User: The target is a DUF4325 domain-containing protein from Acidithiobacillus: MTTSTGIFRVRMRSQFPMATRLNGMDAREYLLSMLREHDVVVLDFENSAPTPSFADECVGRLAQTLGFGSFKSRIRMANVPSPAKPLIKHVVMRRTREVAVP

The starting antibody Fv, numbered sequentially along each chain, is: VH: QVQLQQSGPRLVRPSQTLSLTCAISGDSVSSSDYRWSWIRQSPSRGLEWLGRTRYYKKLSDDYAVSVKSRITVNPDTSRNQFTLQLNSVTPEDTALYYCARRTFDLKNVIFAFQYWGQGTLVTVSS VL: QSALTQPASVSGSPGQSITISCTGTSSDIEFFIFISWYQQHPDKAPKVLLYEVSKRASGVSSRFSGSKSGNTASLTISGLQAEDQADYHCSSLVSSNQWVFGGGTKLTVL

Folding the sequences together gives this model.
């Protein structure tokens, strides 16, 4: 979904159940598909907080897959409720500092 | 080393189709690590991005809005090249046409056109 | 015409620093993080200098630097040299897949 400025936007609450690791995996796969078609994707949380397991599996592991640099340049967050901001920061920082093992 | 070599006619009559080819050496047109584009340049509009190779039909945002009803950009894996077709041309389509490449590896996307072909001046006149 | 506005020309003497601006509309503030700059000599294809505002492309001299403030990006060339005489273009994403260019700036080295 494209924003008024033309940057592709995913309405996270509307499109995904934001709980469980399985749903987080499904959301991550969708986002990876969009990142093959769009240079930048906005994750619009619509003032709704994900659970820790969803946040880690969807956003944390997305950041791990892209690497921190690419994640910072290609993923934008919108309407993240204040209590969820530390969670999202935590899962991103933890996963991008994790050593990859084949 | 990557090289982009352009070919195609230099004169096209109004209402005809402009067709250009960009041959690639050193890399594969089908590689998921790259995006292949056409960009044109004219005195009145400067540089103008036209579009990129279309691998998916789901969205029409692979082409610039100003030309999307008339343009097709396709890869040709058998000849390792990609093409531009611009239908129903007018004198306003007179320009120097470039093909260009960007890096688009998931971990390393470059938000710029790093390699360019030599340019093909196309004149649209009767 | 273009969504990105550049001055038509700038000039400077060898050894000086010069700055070329690239201004967008306030309604597209998100695109300014993707500003790139190209140098184009006569009869040559553009050559990328900078991307993402300030990141230098491979092999580009540190004399070229970039910055942004609000809806204006700037290319600065320090220690101006004769071979810097060229056209300079800025560019940015304006959507998830769409690109625009500025109108270009002709730099004259006096």
């Amino acid at each position: 979904m494209t924003t008024s400025t033309g940057i592709f936007r995913v309405r996270m609450r509307s499109q995904f159940p934001m709980a469980t690791r399985l749903n987080g995996m499904d959301a991550r796969e969708y986002l990876l598909s969009m990142l093959r078609e769009h240079d930048v994707v906005v994750l619009d949380f619509e003032n709704s907080a994900p659970t820790p397991s969803f946040a880690d599996e969807c956003v944390g592991r997305l950041a791990q897959t892209l690497g921190f640099g690419s994640f910072k340049s290609r993923i934008r967050m919108a309407n993240v409720p204040s209590p969820a901001k530390p969670l999202i920061k935590h899962v991103v920082m933890r996963r991008t500092r994790e050593v990859a093992v084949p | 080393q990557v090289q982009l070599q352009q070919s195609g006619p230099r004169l096209v009559r109004p209402s005809q189709t402009l067709s250009l080819t960009c041959a690639i050496s050193g890399d594969s047109v089908s590689s998921s690590d790259y995006r292949w584009s056409w960009i044109r340049q004219s005195p009145s509009r400067g540089l103008e991005w036209l579009g990129r190779t279309r691998y998916y039909k789901k969205l029409s945002d692979d082409y610039a809005v100003s030309v999307k009803s008339r343009i097709t950009v396709n890869p040709d894996t058998s000849r390792n090249q990609f093409t531009l077709q611009l239908n129903s041309v007018t004198p306003e389509d007179t320009a120097l046409y470039y093909c260009a490449r960007r890096t688009f590896d998931l971990k390393n996307v470059i938000f710029a056109f790093q390699y360019w072909g030599q340019g093909t001046l196309v004149t649209v006149s009767s | 015409q273009s969504a990105l506005t550049q001055p038509a020309s700038v000039s400077g003497s060898p050894g000086q620093s010069i700055t070329i601006s690239c201004t967008g509309t306030s309604s597209d503030i998100e695109f300014f993080i993707f500003i790139s700059w190209y140098q184009q000599h006569p009869d040559k294809a553009p050559k990328v200098l900078l991307y993402e505002v300030s990141k230098r492309a491979s092999g580009v001299s540190s004399r070229f630097s970039g910055s942004k403030s609000g809806n204006t990006a700037s290319l600065t060339i320090s220690g101006l040299q004769a071979e810097d005489q060229a056209d300079y273009h800025c560019s940015s994403l304006v959507s998830s897949n769409q690109w625009v260019f500025g109108g270009g700036t002709k730099l004259t080295v006096l």

All structures and binding effects here are computed predictions, not laboratory measurements.

What happens with heavy-chain leucine 106 to arginine plus light-chain asparagine 97 to glutamine?

Model: Predicted affinity is lower, so the starting design remains the parent sequence. Heavy-chain Arg106 keeps leucine's contact with target Leu66 and backbone hydrogen bond to Ser70, and also reaches Thr65. Light-chain Gln97 hydrogen-bonds to target His38, which asparagine only grazes. These added contacts leave the decline unexplained.

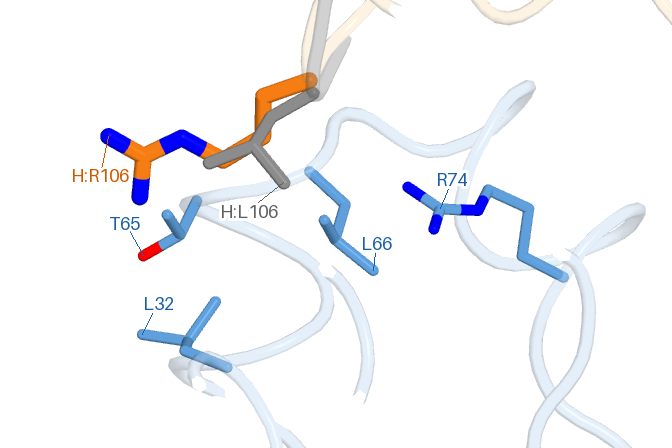
Heavy-chain leucine 106 to arginine, old side chain gray and new orange, with target Leu32, Thr65, Leu66 and Arg74 in blue. In every panel, a dashed line is a polar contact in that particular model; the text counts only contacts that most of the models share.

User: What about light-chain phenylalanine 34 to tyrosine?

Model: The modelled interface improves, and the mutation enters the parent sequence. This CDR-L1 ring still rests on target Val40, while its new hydroxyl hydrogen-bonds to the backbone of target Ser73. Heavy-chain Phe111 also gains contact with Val40. Tyrosine probably helps by adding a polar anchor without sacrificing hydrophobic packing.

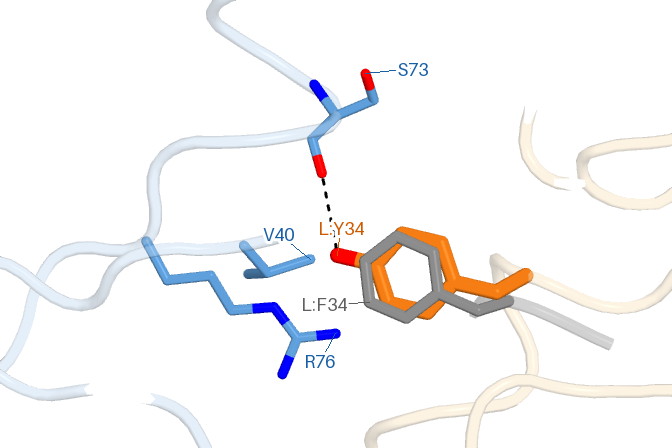
Light-chain phenylalanine 34 to tyrosine, with target Val40, Ser73 and Arg76.

User: And heavy-chain arginine 102 to lysine?

Model: This is predicted to be damaging, so arginine stays. Either side chain forms a salt bridge from CDR-H3 to target Asp39, suggesting that arginine's reach or geometry matters beyond its charge. Elsewhere, heavy-chain Asp62 approaches the similarly charged target Glu37, and light-chain Glu30 loses a backbone hydrogen bond to target Arg76.

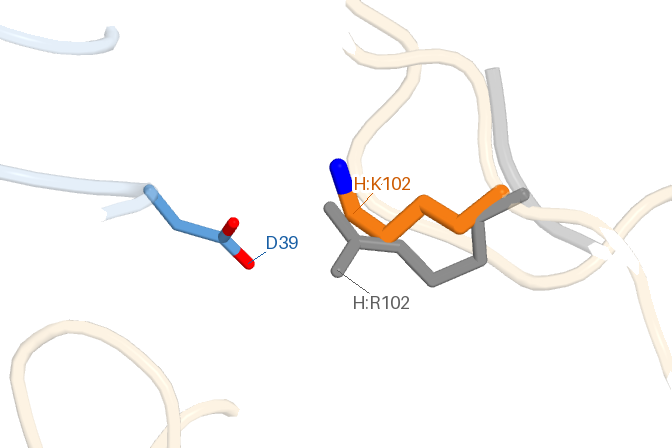
Heavy-chain arginine 102 to lysine, beside target Asp39.

User: How does heavy-chain arginine 54 to phenylalanine fare with light-chain phenylalanine 32 to tyrosine?

Model: Predicted affinity is higher, and both mutations are carried forward. In CDR-H2, Phe54 lies against target Glu37, replacing arginine's hydrogen bond to that residue's backbone, and heavy-chain Lys57 gains a salt bridge to the same glutamate. Light-chain position 32 has no stable target contact either way, but this step cannot separate the mutations' contributions.

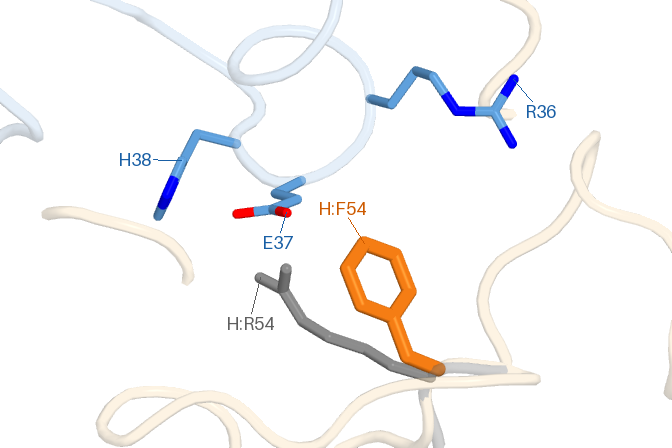
Heavy-chain arginine 54 to phenylalanine, with target Arg36, Glu37 and His38.

User: What does light-chain leucine 93 to alanine do?

Model: The modelled interaction gets weaker, and leucine is retained. This CDR-L3 leucine lightly touches target Asp39 and Val40, whereas alanine only brushes Asp39. Heavy-chain Lys57 and Leu59 also lose target Glu37, although heavy-chain Ser60 gains a hydrogen bond to it. Leucine's bulk may support the surrounding loops.

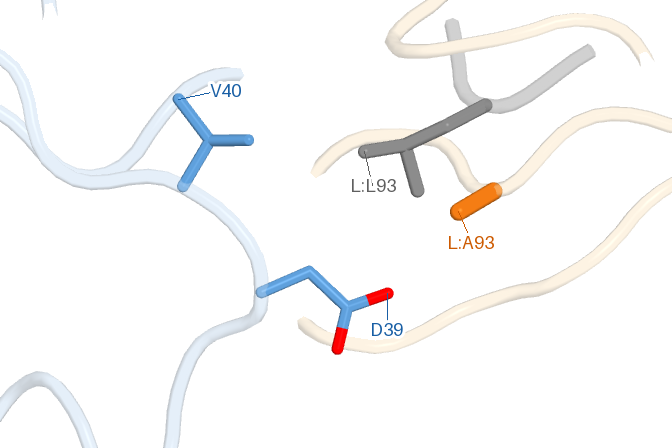
Light-chain leucine 93 to alanine, near target Asp39 and Val40.

User: And light-chain asparagine 97 to leucine?

Model: The predicted effect is negative, leaving the parent sequence unchanged. Asparagine skims target Glu37, His38 and Asp39, and leucine skims just Glu37 and His38. That small difference explains little, though the lost contacts of heavy-chain Lys57 and Leu59 with target Glu37 may contribute.

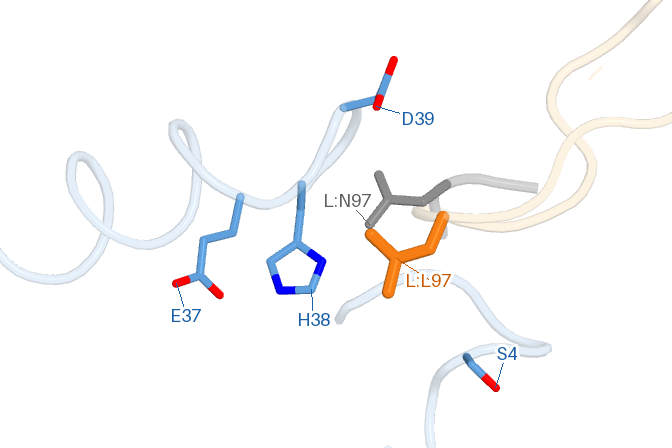
Light-chain asparagine 97 to leucine, with target Ser4, Glu37, His38 and Asp39.

User: What follows from light-chain phenylalanine 31 to aspartate with light-chain serine 95 to isoleucine?

Model: The modelled interface deteriorates, so neither is kept. Phe31 sits against Ile7 in a target strand, a hydrophobic contact that charged aspartate does not replace. Ser95 fits against target Gly6, while the bulkier isoleucine merely grazes Thr5. Either loss could matter, as could that of the heavy-chain Lys57 salt bridge.

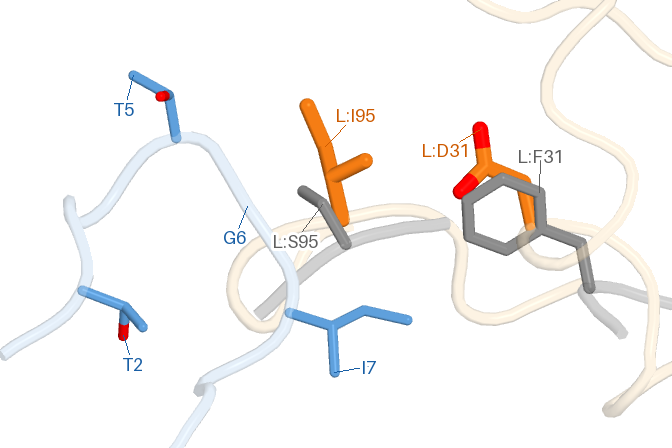
Light-chain serine 95 to isoleucine and phenylalanine 31 to aspartate, with target Thr2, Thr5, Gly6 and Ile7.

User: How about heavy-chain lysine 107 to valine?

Model: It is predicted to be tolerated, with no clear gain, so lysine stays. Both residues lean on Leu66 in a target helix, suggesting that this CDR-H3 contact needs no positive charge. Light-chain Ser95 loses its contact with target Gly6 at no evident net cost.

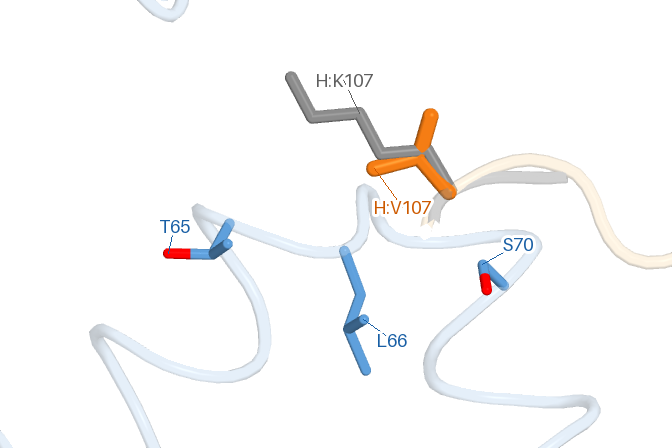
Heavy-chain lysine 107 to valine, near target Thr65, Leu66 and Ser70.

User: What about light-chain tyrosine 34 to asparagine with light-chain serine 95 to leucine?

Model: Predicted affinity is much lower, and the pair is dropped. Asn34 still hydrogen-bonds to the backbone of target Ser73 but lacks tyrosine's packing against Val40 and bond to Arg76. Leu95 trades serine's contact with target Gly6 for a faint one with Ile7, and the antibody shifts on the target. Losing the ring plausibly contributes, though this step does not isolate it.

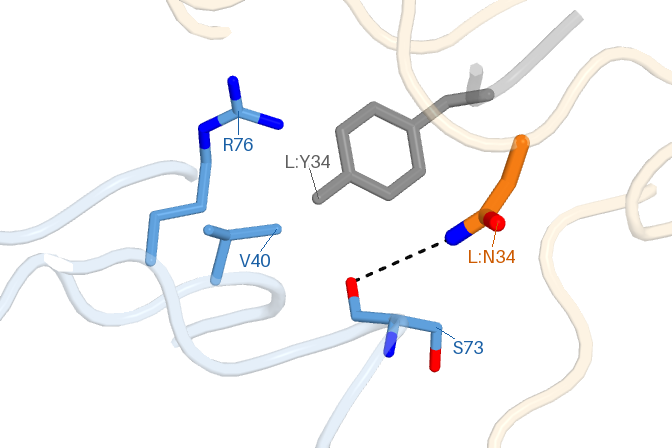
Light-chain tyrosine 34 to asparagine, with target Val40, Ser73 and Arg76.

User: And heavy-chain arginine 102 to lysine together with light-chain serine 96 to isoleucine?

Model: This step is predicted to be severely damaging and is not adopted. Heavy-chain Lys102 preserves the salt bridge to target Asp39. Light-chain Ile96 keeps the backbone bond with target Gly6 and contact with Phe8, but has no hydroxyl for serine's bond to His38. Heavy-chain Lys57 and Leu59 also release target Glu37. These losses may compound the cost of lysine seen earlier.

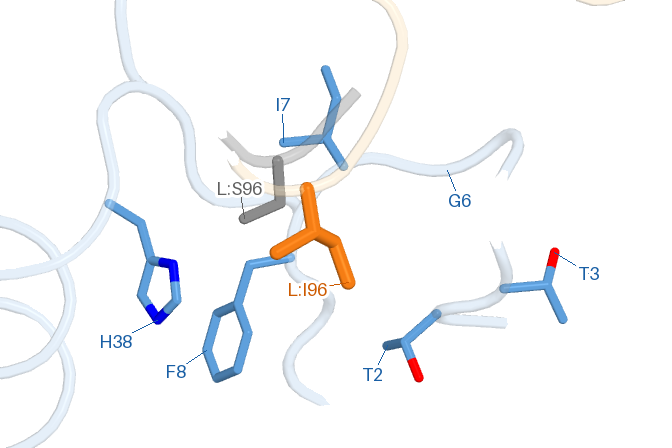
Light-chain serine 96 to isoleucine, with target residues including Gly6, Phe8 and His38.

User: What does heavy-chain aspartate 105 to glutamate do?

Model: The modelled interaction gets stronger, and Glu105 joins the parent sequence. Either acid only brushes target Arg74, so direct contacts do not explain the gain. The effect may be indirect: heavy-chain Leu106 now meets target Arg36 and light-chain Leu93 meets target Ile7, while heavy-chain Arg52 and Lys57 lose their bonds to target Glu37.

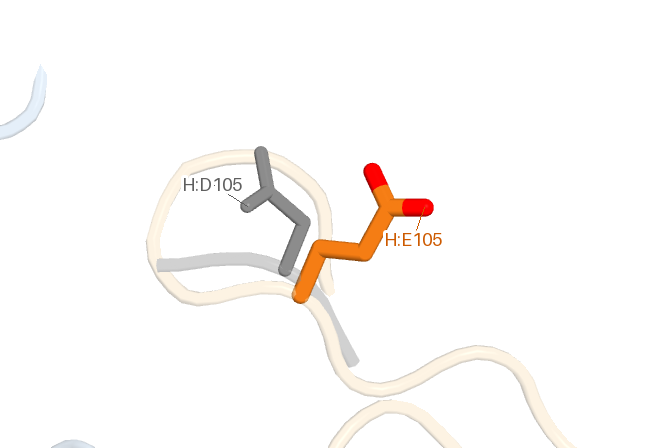
Heavy-chain aspartate 105 to glutamate, with no target residue near enough to be drawn.

User: How about heavy-chain arginine 52 to leucine plus light-chain asparagine 97 to phenylalanine?

Model: Predicted affinity is about the same, so the parent sequence stands. Heavy-chain Leu52 loses arginine's hydrogen bond to target Thr5 and scarcely reaches it. Light-chain Phe97 gives up asparagine's bond to the backbone of target Ile7, but stays against that residue and adds packing and a backbone hydrogen bond with Ser4. Gains and losses may cancel.

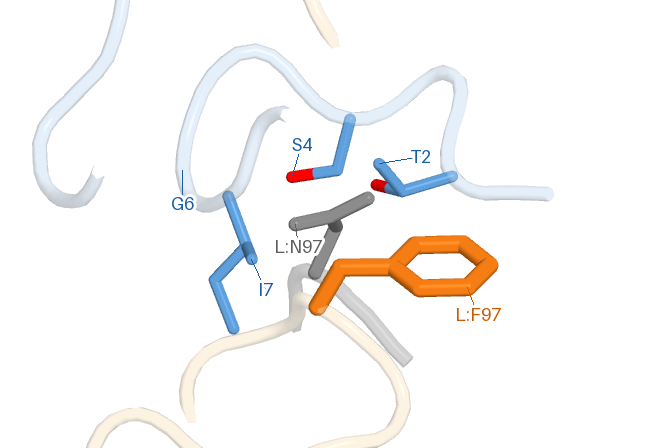
Light-chain asparagine 97 to phenylalanine, with target Thr2, Ser4, Gly6 and Ile7.

User: And heavy-chain phenylalanine 111 to tyrosine?

Model: The predicted effect is negative, so phenylalanine remains. Its CDR-H3 ring nestles among target Asp39, Val40 and Arg74. Tyrosine adds hydrogen bonds to the backbones of target Asp39 and Ser73 but loses the Arg74 contact. The new bonds may not repay the lost packing and the cost of taking a hydroxyl out of water.

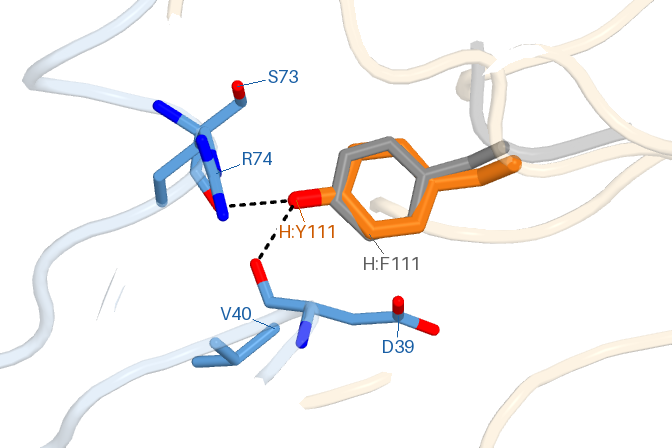
Heavy-chain phenylalanine 111 to tyrosine, with target Asp39, Val40, Ser73 and Arg74.

User: What happens with heavy-chain lysine 58 to histidine and light-chain tyrosine 34 to glutamine?

Model: The modelled interface deteriorates, and neither is carried forward. Heavy-chain His58 makes glancing contact with target Met1 and Glu37, where lysine has no lasting partner. Light-chain Gln34 just grazes target Ser73, giving up tyrosine's hydrogen bonds and its packing against Val40. That seems the likelier cause, and a new salt bridge from heavy-chain Arg52 to target Asp39 does not compensate.

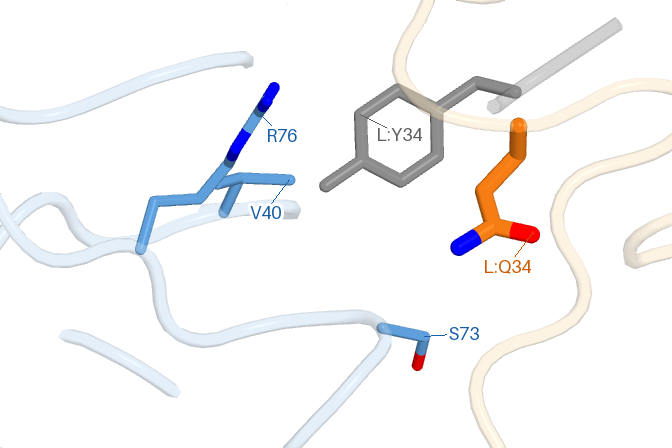
Light-chain tyrosine 34 to glutamine, with target Val40, Ser73 and Arg76.

User: What about heavy-chain arginine 102 to threonine with heavy-chain phenylalanine 104 to arginine?

Model: Predicted affinity is far lower, so both are discarded. In the parent sequence, Arg102 pairs with target Asp39, and Phe104 covers target Arg36, His38 and Asp39. The variant cannot be placed reliably on the target, so its contacts are unknown. Removing the salt bridge and the neighboring ring together probably undermines the core of the interface.

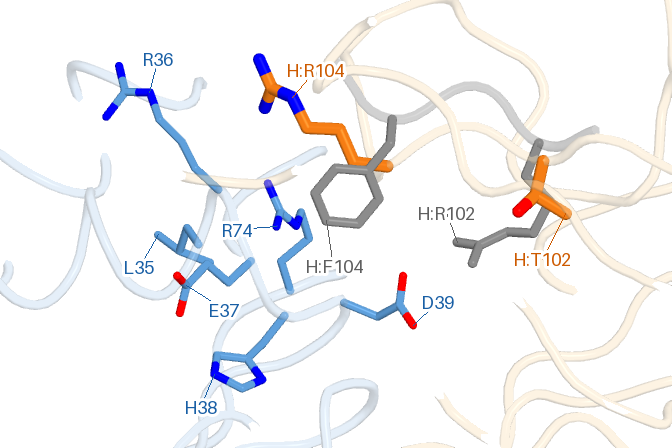
Heavy-chain phenylalanine 104 to arginine and arginine 102 to threonine, overlaid on the parent pose, with target Leu35 through Asp39 and Arg74.

User: And heavy-chain phenylalanine 54 to leucine with light-chain tyrosine 34 to phenylalanine?

Model: The modelled interaction gets weaker, and the parent sequence is kept. Heavy-chain Leu54 loses the ring's contact with target Glu37. Light-chain Phe34 still meets target Val40 but cannot hydrogen-bond to Ser73 or Arg76. This agrees with the earlier predicted benefit of the hydroxyl, while leaving the share of position 54 uncertain.

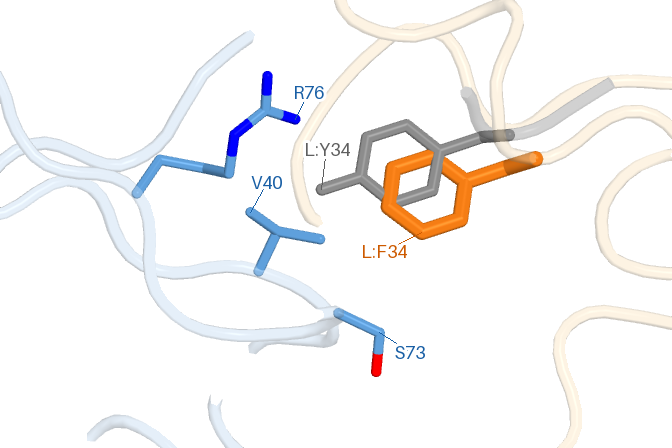
Light-chain tyrosine 34 to phenylalanine, with target Val40, Ser73 and Arg76.

User: How does heavy-chain arginine 52 to tyrosine fare?

Model: The predicted effect is roughly neutral, and arginine stays. Tyrosine exchanges arginine's packing and hydrogen bond at target Thr5 for a bond to the Ser4 backbone, while neighboring CDR-H2 residues pick up target Thr2 and Ser4. The target's amino-terminal stretch seems to accept several comparable arrangements.

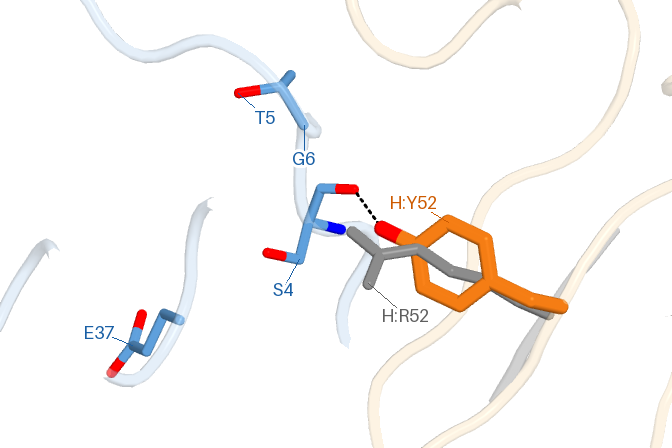
Heavy-chain arginine 52 to tyrosine, with target Ser4, Thr5, Gly6 and Glu37.

User: What about heavy-chain glutamate 105 to proline plus light-chain asparagine 97 to glutamate?

Model: The modelled interface deteriorates sharply, so neither is adopted. Light-chain Glu97 loses asparagine's packing and hydrogen bond at target Ile7 and brings a negative charge close to Asp39. Heavy-chain Pro105, like glutamate, hardly reaches target Arg74, but heavy-chain Leu106 loses target Arg36 and light-chain Leu93 loses target Ile7. Charge repulsion and a constrained CDR-H3 backbone could both contribute.

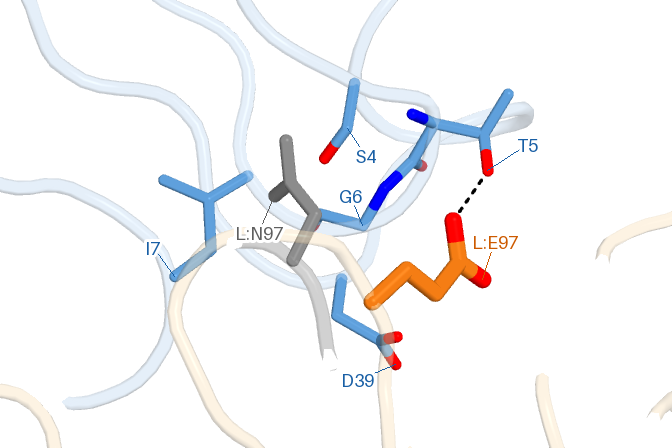
Light-chain asparagine 97 to glutamate, with target Ser4 through Ile7 and Asp39.

User: Which design comes out best overall?

Model: It combines heavy-chain arginine 54 to phenylalanine and aspartate 105 to glutamate with light-chain phenylalanine 32 to tyrosine and phenylalanine 34 to tyrosine. Its predicted affinity is much higher than the starting design's, and its interface is modelled with moderate confidence.

Its sequence is: VH: QVQLQQSGPRLVRPSQTLSLTCAISGDSVSSSDYRWSWIRQSPSRGLEWLGRTFYYKKLSDDYAVSVKSRITVNPDTSRNQFTLQLNSVTPEDTALYYCARRTFELKNVIFAFQYWGQGTLVTVSS VL: QSALTQPASVSGSPGQSITISCTGTSSDIEFYIYISWYQQHPDKAPKVLLYEVSKRASGVSSRFSGSKSGNTASLTISGLQAEDQADYHCSSLVSSNQWVFGGGTKLTVL

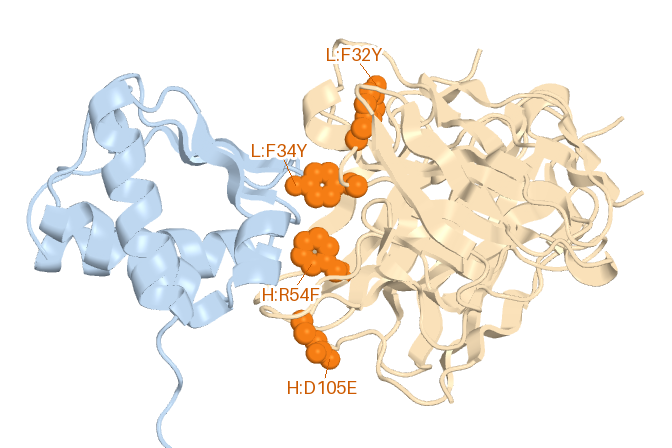
The whole complex, target pale blue and antibody pale orange, with side chains that differ from the start as orange spheres.

User: What does this target want from a binder?

Model: The predictions favor a salt bridge surrounded by hydrophobic packing at target Arg36 through Val40. Heavy-chain Arg102 pairs with target Asp39, flanked by heavy-chain Phe104 and Phe111, while heavy-chain Leu106 and Val109 lie against the target's helices. Heavy-chain Phe54 and Tyr56 cover target Glu37. Glutamate is preferred to aspartate at heavy-chain 105, apparently indirectly.

At light-chain 34, the predictions favor tyrosine, whose ring meets target Val40 while its hydroxyl reaches Ser73 and Arg76. They also favor keeping light-chain Phe31, Leu93 and Asn97 around target Ile7. Heavy-chain positions 52 and 107 appear more permissive.

They disfavor lysine at heavy-chain 102, tyrosine at heavy-chain 111, alanine at light-chain 93 and leucine at light-chain 97. Paired mutations also suggest, less certainly, avoiding bulky replacements for light-chain Ser95 and Ser96, and acidic residues at light-chain 31 or 97. An added hydrogen bond appears most useful when the existing packing survives.